User: The target is the gliding motility-associated C-terminal domain-containing protein from a Saprospiraceae bacterium.

Target sequence: MRTILSMIFSTAFFIQAYTMKVSVEALNYELICTEMVYFTAPSQTQFDVGDDIYVRLDCVDPQFIQSVRLYLGHQLVGTDGTAPYEWCKPNSSEHPALRDMQAGNYSLTAKVQYTCGNYRYFTKKIKVGFIRPALVFVGDLNLTWLTSLKHQHTDWSFFAYQLGAEIFIKADQCNRPMGQVIWYDRNGKISARFSRNSQYQGRFQSAKLVKVINSGCRS

Starting binder: MSKSSKSLIELLEKHGIKLTKEEFERVFDEAASQAQEEGMRFPDYMAQYLDDGKAFRKFVREALK

This is the structural model for those sequences.
């Protein structure tokens, strides 16, 4: 509801009425503190029974977010007050609700508490069941691009991973102090790059090792 | 004001659309849902409508149904 001031007319009062109208609109904008969080992990919506589900939420403007509570269905998984918001990290046993998952349909819900006092919910639906990937036996893969890459980089290690129904190749520059981990799709296109020293591997945190293709790492 | 809310407000102002607070929240929620589904940050999703007021008005109408 906008308040229109009844004014004793003068040019100064008319200008002040415009100023008050702008102030009301500015106050409305100042009270709008809503910020989206979005799931950067998991990227897939289907998982196998027994999977651990790493969850990561990011936001554009974290200064407006006091905390994020993550729920699996109605079960509180945990609270995180510092972006990026993460649960079920692979180097931890925390958040057992997201580990060794049972079959079912689930909602991952973030309850976001904003610094201005209100809150909102953001949800991603997932299914845990028996996923039957396309049966490509990794030892039978004849990937010309991978053979070439292995010959070019004998000091890298190469691994086949399954992420949902897909196979990815992890290349680890393990002999370089500032080396990278590079994730390739089946066609040899780079899907992601990470520092070897980073605990964050994005959606690939949920990938399962299928085969060691080649080990070039020196102990 | 958050950058996500600002991006929606600027787009509403550019295209001459006035919403109540309740309508703004519903449009925000739908935009966030669509941005999440497309794997986009909220301001990037909003940017798709900068020069397409027809598409943006359609989006707002559908969100308020």
């Amino acid at each position: 509801m906008r308040t229109i001031l009844s004014m004793i007319f003068s040019t100064a009062f008319f200008i002040q009425a415009y100023t008050m109208k702008v102030s009301v609109e500015a106050l409305n904008y100042e009270l709008i503190c809503t910020e989206m969080v979005y799931f950067t992990a998991p990227s897939q919506t289907q998982f196998d029974v027994g999977d651990d589900i790493y969850v990561r939420l990011d936001c554009v403007d974290p200064q407006f977010i006091q905390s994020v509570r993550l729920y699996l269905g109605h079960q509180l998984v945990g609270t995180d007050g510092t972006a990026p918001y993460e649960w079920c990290k692979p180097n931890s046993s925390e958040h057992p609700a997201l580990r060794d998952m049972q079959a079912g349909n689930y909602s991952l819900t973030a309850k976001v508490q904003y610094t201005c006092g209100n809150y909102r919910y953001f949800t991603k639906k997932i299914k845990v069941g028996f996923i039957r990937p396309a049966l490509v036996f990794v030892g039978d893969l004849n990937l010309t691009w991978l053979t070439s890459l292995k010959h070019q980089h004998t000091d890298w290690s190469f691994f086949a991973y399954q992420l949902g129904a897909e196979i990815f190749i992890k290349a680890d520059q393990c002999n370089r102090p500032m080396g990278q981990v590079i994730w390739y799709d089946r066609n040899g296109k780079i899907s992601a790059r990470f520092s070897r020293n980073s605990q964050y591997q994005g959606r690939f945190q949920s990938a399962k090792l299928v085969k060691v293709i080649n080990s070039g790492c020196r102990s | 004001m958050s950058k996500s809310s600002k991006s929606l407000i600027e787009l509403l102002e550019k295209h001459g659309i006035k919403l109540t607070k309740e309508e703004f929240e519903r449009v925000f929620d739908e935009a966030a849902s669509q941005a999440q589904e497309e794997g986009m940050r909220f301001p990037d999703y909003m940017a798709q409508y900068l020069d397409d007021g027809k598409a943006f008005r359609k989006f707002v109408r559908e969100a308020l149904k």

Reply: All structures and outcomes here are model predictions, so experiments might show something different.

User: What does p.Ser4Tyr + p.Asp29Trp + p.Ala32Val do to the binder? Ser4 hydrogen-bonds to target Glu35, Asp29 forms a salt bridge with target Arg120, and Ala32 rests against target Met36 and Phe122.

Reply: The variant is far less likely to bind, by the model, so the start remains the working design. No reliable pose emerges. Lost polar contacts or crowding by larger side chains could be responsible.

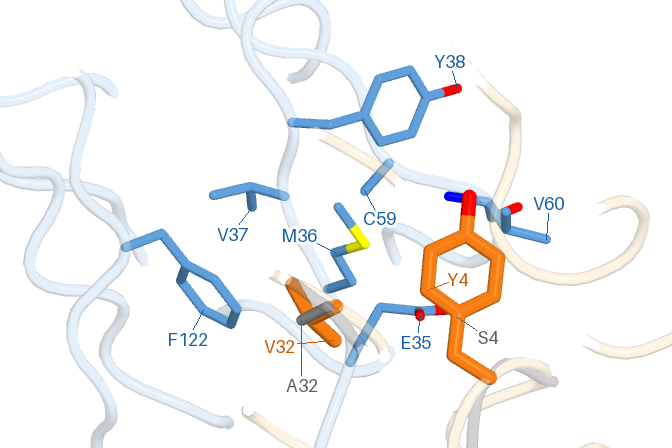
Binder p.Ser4Tyr + p.Ala32Val overlaid on the earlier pose near target Glu35, Met36 and Phe122, with old side chains gray, new ones orange and target residues blue. Throughout, dashed lines are the polar contacts of just the one model drawn; some don't hold up in repeat predictions, and the text doesn't count them.

User: And p.Leu19Val + p.Gln36Asn + p.Arg41Pro? Loop residue Leu19 has no steady partner, Gln36 in helix 2 contacts target Tyr38 and Phe39, and loop residue Arg41 hydrogen-bonds to target Tyr38 and touches Val60.

Reply: This is far superior by the score and becomes the working design. Val19 grazes target Leu27. Asn36 keeps the hydrogen bond to the target's Phe39 backbone, adds one to the Thr123 backbone and meets Phe122. Pro41 lies against target Tyr38. The shorter amide may fit these strands better, while proline may stiffen the binder's loop.

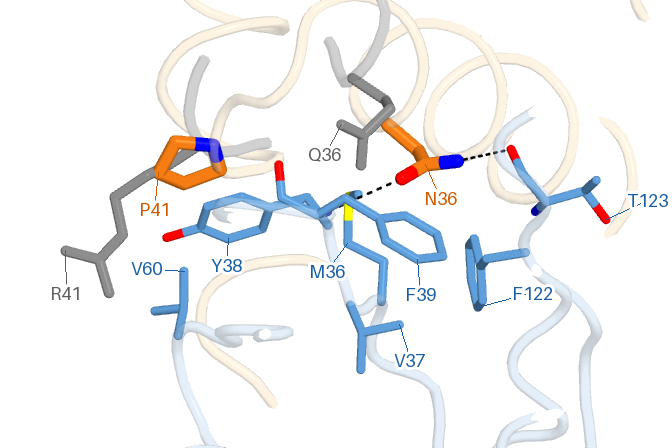
Binder p.Gln36Asn + p.Arg41Pro beside target Tyr38, Phe39 and Thr123.

User: What about p.Ser5Ala + p.Phe42Met? Ser5 in helix 1 hydrogen-bonds to target Thr34, and Phe42 in helix 3 leans on target Met36.

Reply: The pair is predicted to stabilize the complex and is carried forward. Ala5 brushes target Ile32 and Thr34, and Met42 still meets target Met36. Alanine's preference for helices or methionine's flexibility may outweigh the lost hydrogen bonding.

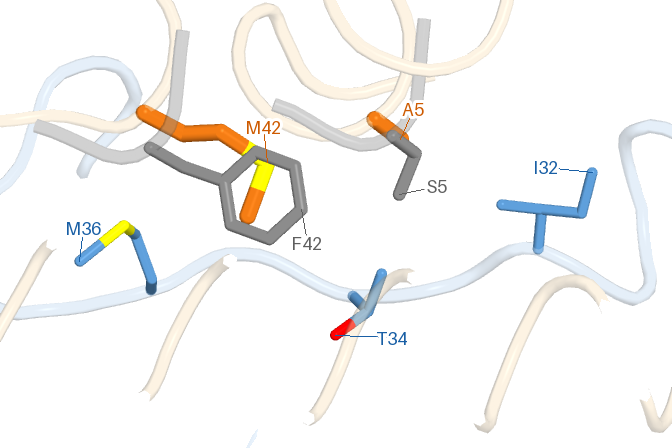
Binder p.Ser5Ala + p.Phe42Met with target Ile32, Thr34 and Met36.

User: How does p.Lys3Leu + p.Lys18Ile + p.Val19Ile fare? Lys3 contacts target Val60 and Asp61, Lys18 touches target Val22, and Val19 grazes target Val22 and Leu27.

Reply: By the model, binding is much less likely, and the step is dropped. The binder has no dependable placement. Losing lysine's positive charge near target Asp61 might contribute.

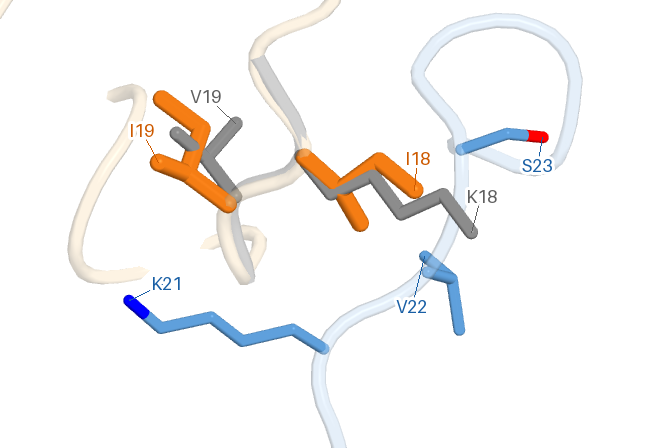
Binder p.Lys18Ile + p.Val19Ile overlaid on the earlier pose near target Lys21 and Val22.

User: What happens with the reversal p.Val19Leu + p.Asn36Gln + p.Pro41Arg? Val19 lightly touches target Val22 and Leu27, Asn36 bonds to the target backbone at Phe39 and Thr123, and Pro41 sits against target Tyr38 and Val60.

Reply: It is predicted to destabilize the complex greatly, so the working design stands. The pose is uncertain, but the result supports the earlier gain from this trio.

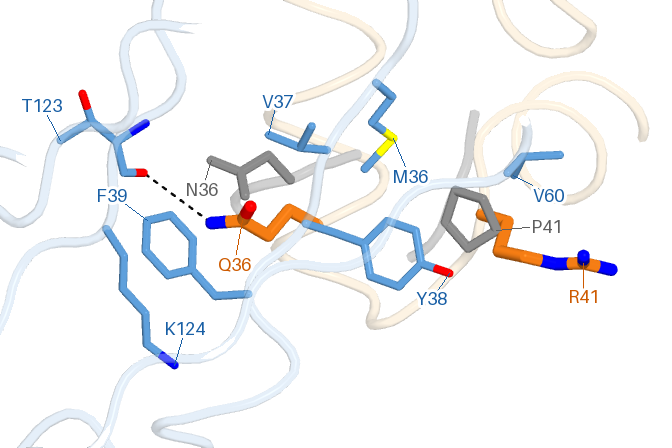
Binder p.Asn36Gln + p.Pro41Arg near target Tyr38, Phe39 and Thr123.

User: And p.Ala32Leu + p.Ala35Ser? Both alanines, in helix 2, nestle against target Met36.

Reply: The variant is far inferior by the score and is set aside. Its contacts cannot be assigned reliably. Leucine may crowd the target methionine, or serine may be too polar beside it.

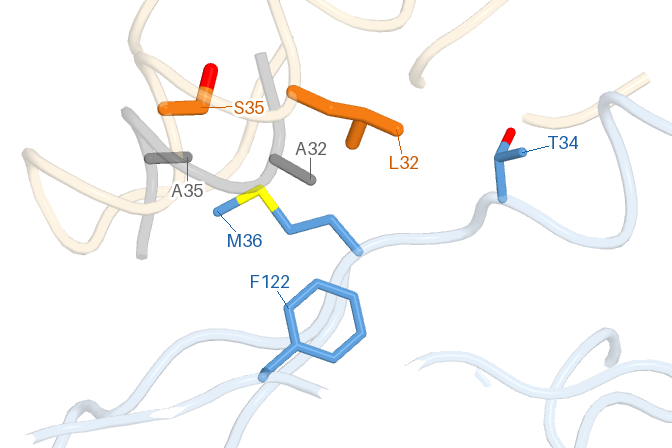
Binder p.Ala32Leu + p.Ala35Ser with target Met36 and Phe122.

User: What of p.Asp29Glu + p.Pro41Gln + p.Met42Lys? Asp29 pairs with target Arg120, Pro41 meets target Tyr38 and Val60, and Met42 touches target Met36.

Reply: Strong destabilization is predicted, and none is kept. No convincing pose appears. Glutamate preserves the charge, so I suspect the polar replacements facing hydrophobic target residues, though this step cannot separate them.

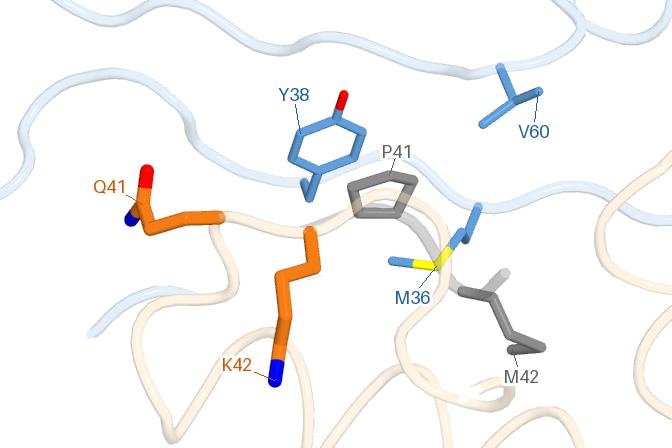
Binder p.Pro41Gln + p.Met42Lys overlaid on the earlier pose near target Met36, Tyr38 and Val60.

User: How about p.Ser2Gly + p.Glu25Asp? Ser2 bonds to the target's Thr34 backbone and contacts Glu35 and Phe64, while Glu25 skims target Leu31 and Arg120.

Reply: It is about level by the score, leaving the working design unchanged. Gly2 only brushes target Thr34, Asp61 and Phe64, and Asp25 keeps the same light contacts. The serine's hydrogen bond appears dispensable.

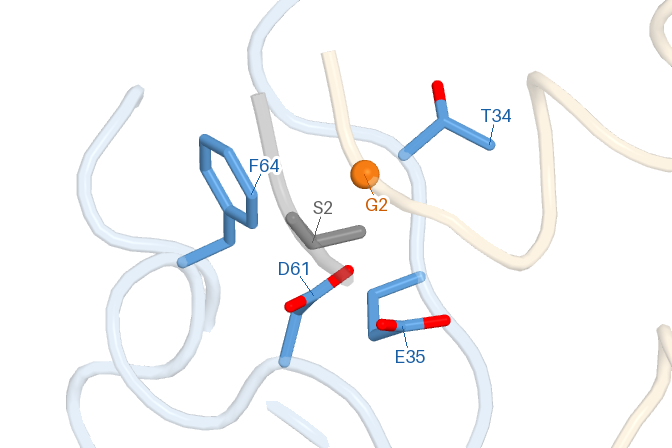
Binder p.Ser2Gly beside target Thr34, Glu35 and Phe64.

User: What does p.Val19Leu + p.Pro41Arg do with Asn36 left in place? Val19 grazes target Val22 and Leu27, and Pro41 rests on target Tyr38 and Val60.

Reply: The model makes this variant far less likely to bind, and it is discarded. It lacks a trustworthy pose. Binder Asn36 alone therefore seems insufficient, and Val19, Pro41 or both matter.

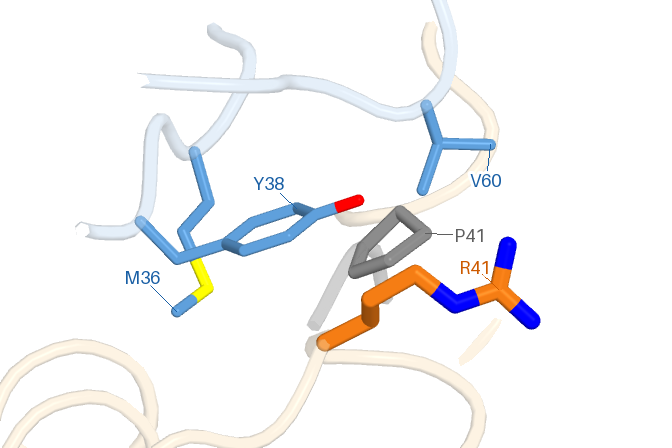
Binder p.Pro41Arg near target Tyr38 and Val60.

User: And p.Lys18Met + p.Thr20Gln + p.Met42Gln? The old residues touch target Val22, Lys21 and Met36, respectively.

Reply: By the score it is much inferior, so it is not adopted. Its placement is unresolved. Glutamine may suit target Met36 less than nonpolar phenylalanine or methionine does, but the loop replacements could also be responsible.

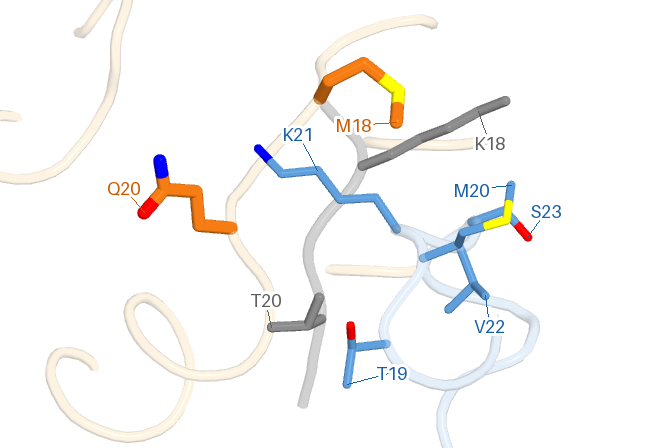
Binder p.Lys18Met + p.Thr20Gln overlaid on the earlier pose near target Lys21 and Val22.

User: What follows from p.Ser4Ala + p.Ile9Gln + p.Phe24Val? Ser4 bonds to target Glu35, Ile9 contacts target Val24, and Phe24 lies against target Leu27 and Ile32.

Reply: Together they are predicted to destabilize the complex severely and are left behind. No clear pose is found. Removing a hydroxyl and trimming hydrophobic surface could weaken the interface or the binder's own fold.

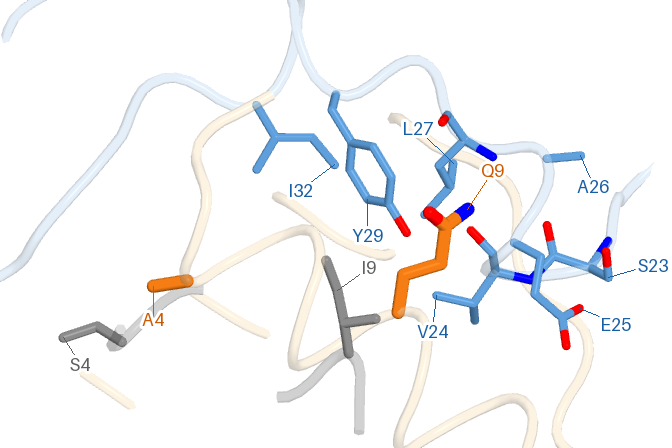
Binder p.Ser4Ala + p.Ile9Gln overlaid on the earlier pose near target Val24, Leu27 and Ile32.

User: What about p.Ser4Thr + p.Arg26Lys? Ser4 bonds to target Glu35, while Arg26 in helix 2 has no steady target contact.

Reply: This variant is more likely to bind, by the model, and becomes the working design. Thr4 keeps the hydrogen bond, and Lys26 still has no steady partner. Elsewhere, binder Lys21 meets target Glu30, binder Leu12 leaves target Val24, and binder Glu13 no longer sits near the like-charged target Glu25. Reduced repulsion may help, but neither replacement can be credited alone.

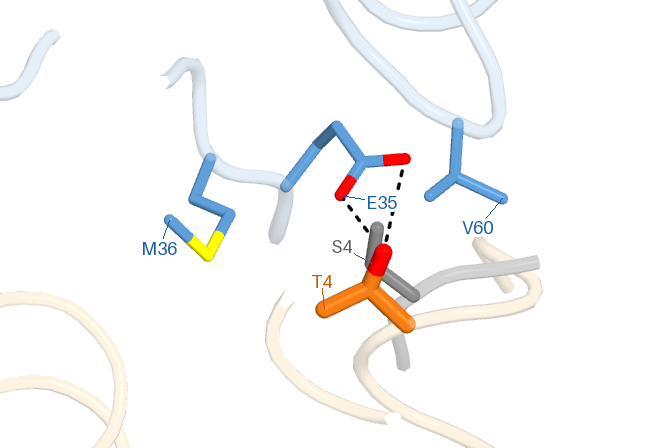
Binder p.Ser4Thr with target Glu35, Met36 and Val60.

User: And p.Ser7Ala + p.Glu13Lys, both in helix 1? Ser7 has no lasting target contact, and Glu13 touches target Val24.

Reply: Predicted stability hardly changes, so neither is kept. Lys13 still touches target Val24, and binder Ala32 gains contact with target Phe122. Position 13 seems to accept either charge, perhaps because the contact uses the side chain's hydrocarbon portion.

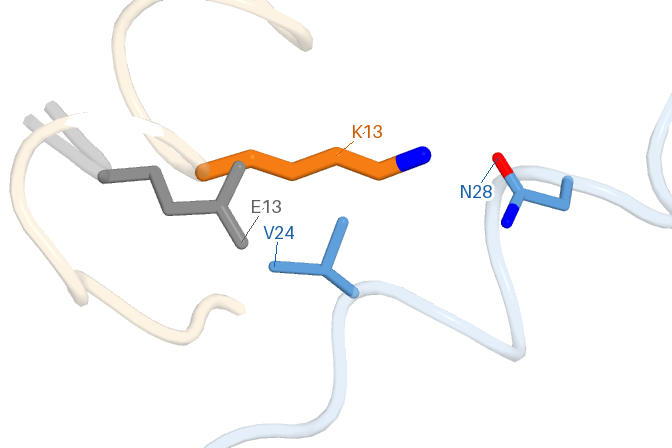
Binder p.Glu13Lys beside target Val24 and Asn28.

User: How does p.Met1Phe + p.Asn36Ile fare? Met1 touches target Asn28, while Asn36 contacts target Tyr38 and bonds to the Phe39 and Thr123 backbones.

Reply: It is far inferior by the score and is dropped. No reliable arrangement emerges. Isoleucine's side chain cannot form hydrogen bonds, a plausible cause, although the new phenylalanine may contribute.

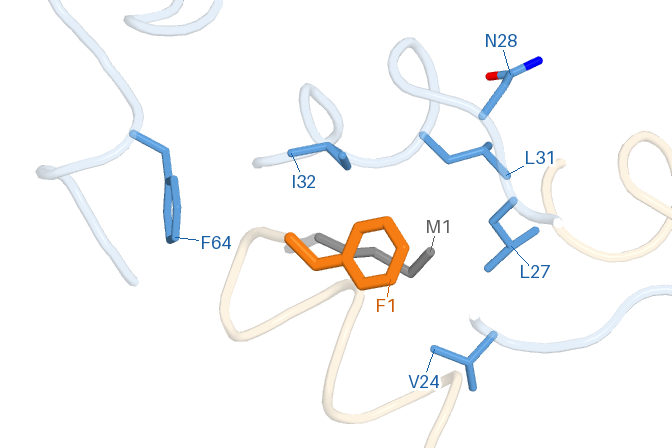
Binder p.Met1Phe near target Leu27, Asn28 and Phe64.

User: What of p.Ser7Ala + p.Lys18Pro? Ser7 still lacks a steady partner, and Lys18 now rests on target Lys21.

Reply: Binding is about equally likely, by the model, and the working design stays. Pro18 skims target Lys21 and Val22. Binder Leu12 regains target Val24, binder Glu13 returns beside target Glu25, and binder Lys21 loses target Glu30. These shifts may offset each other.

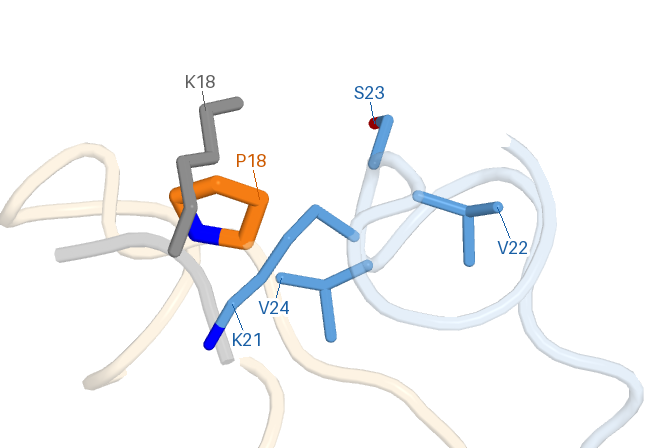
Binder p.Lys18Pro with target Lys21, Val22 and Val24.

User: Which design is best overall?

Reply: It carries p.Ser4Thr + p.Ser5Ala + p.Leu19Val + p.Arg26Lys + p.Gln36Asn + p.Arg41Pro + p.Phe42Met. It is far superior to the start by the score, and its interface is predicted with confidence.

Final binder: MSKTAKSLIELLEKHGIKVTKEEFEKVFDEAASQANEEGMPMPDYMAQYLDDGKAFRKFVREALK

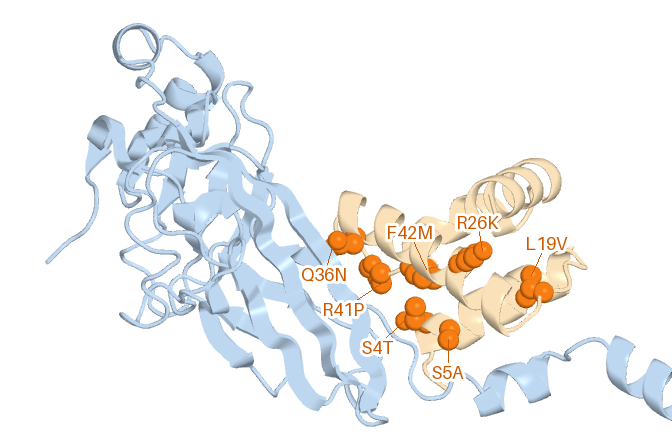
The whole final complex, with the target pale blue, the binder pale orange and side chains that differ from the start as orange spheres.

User: What does this target want from a binder?

Reply: The predictions favor nonpolar cover for target Met36, from small binder residues Ala32 and Ala35 and flexible Met42. They favor a short amide, binder Asn36, bonding to the target's Phe39 and Thr123 backbones, together with binder Val19 and with Pro41 against target Tyr38 and Val60. The favored design also offers a hydroxyl at position 4 for target Glu35, acids at 25 and 29 for target Arg120, and hydrophobic Ile9 and Phe24 for target Val24, Leu27 and Leu31.

Binder positions 2, 7, 13 and 18 appear to tolerate some change. The predictions argue against bulk at 32, polar replacements at 9, 35, 41 or 42, and losing hydrogen bonding at 4 or 36. Because every step combines replacements, each single-position preference remains an inference.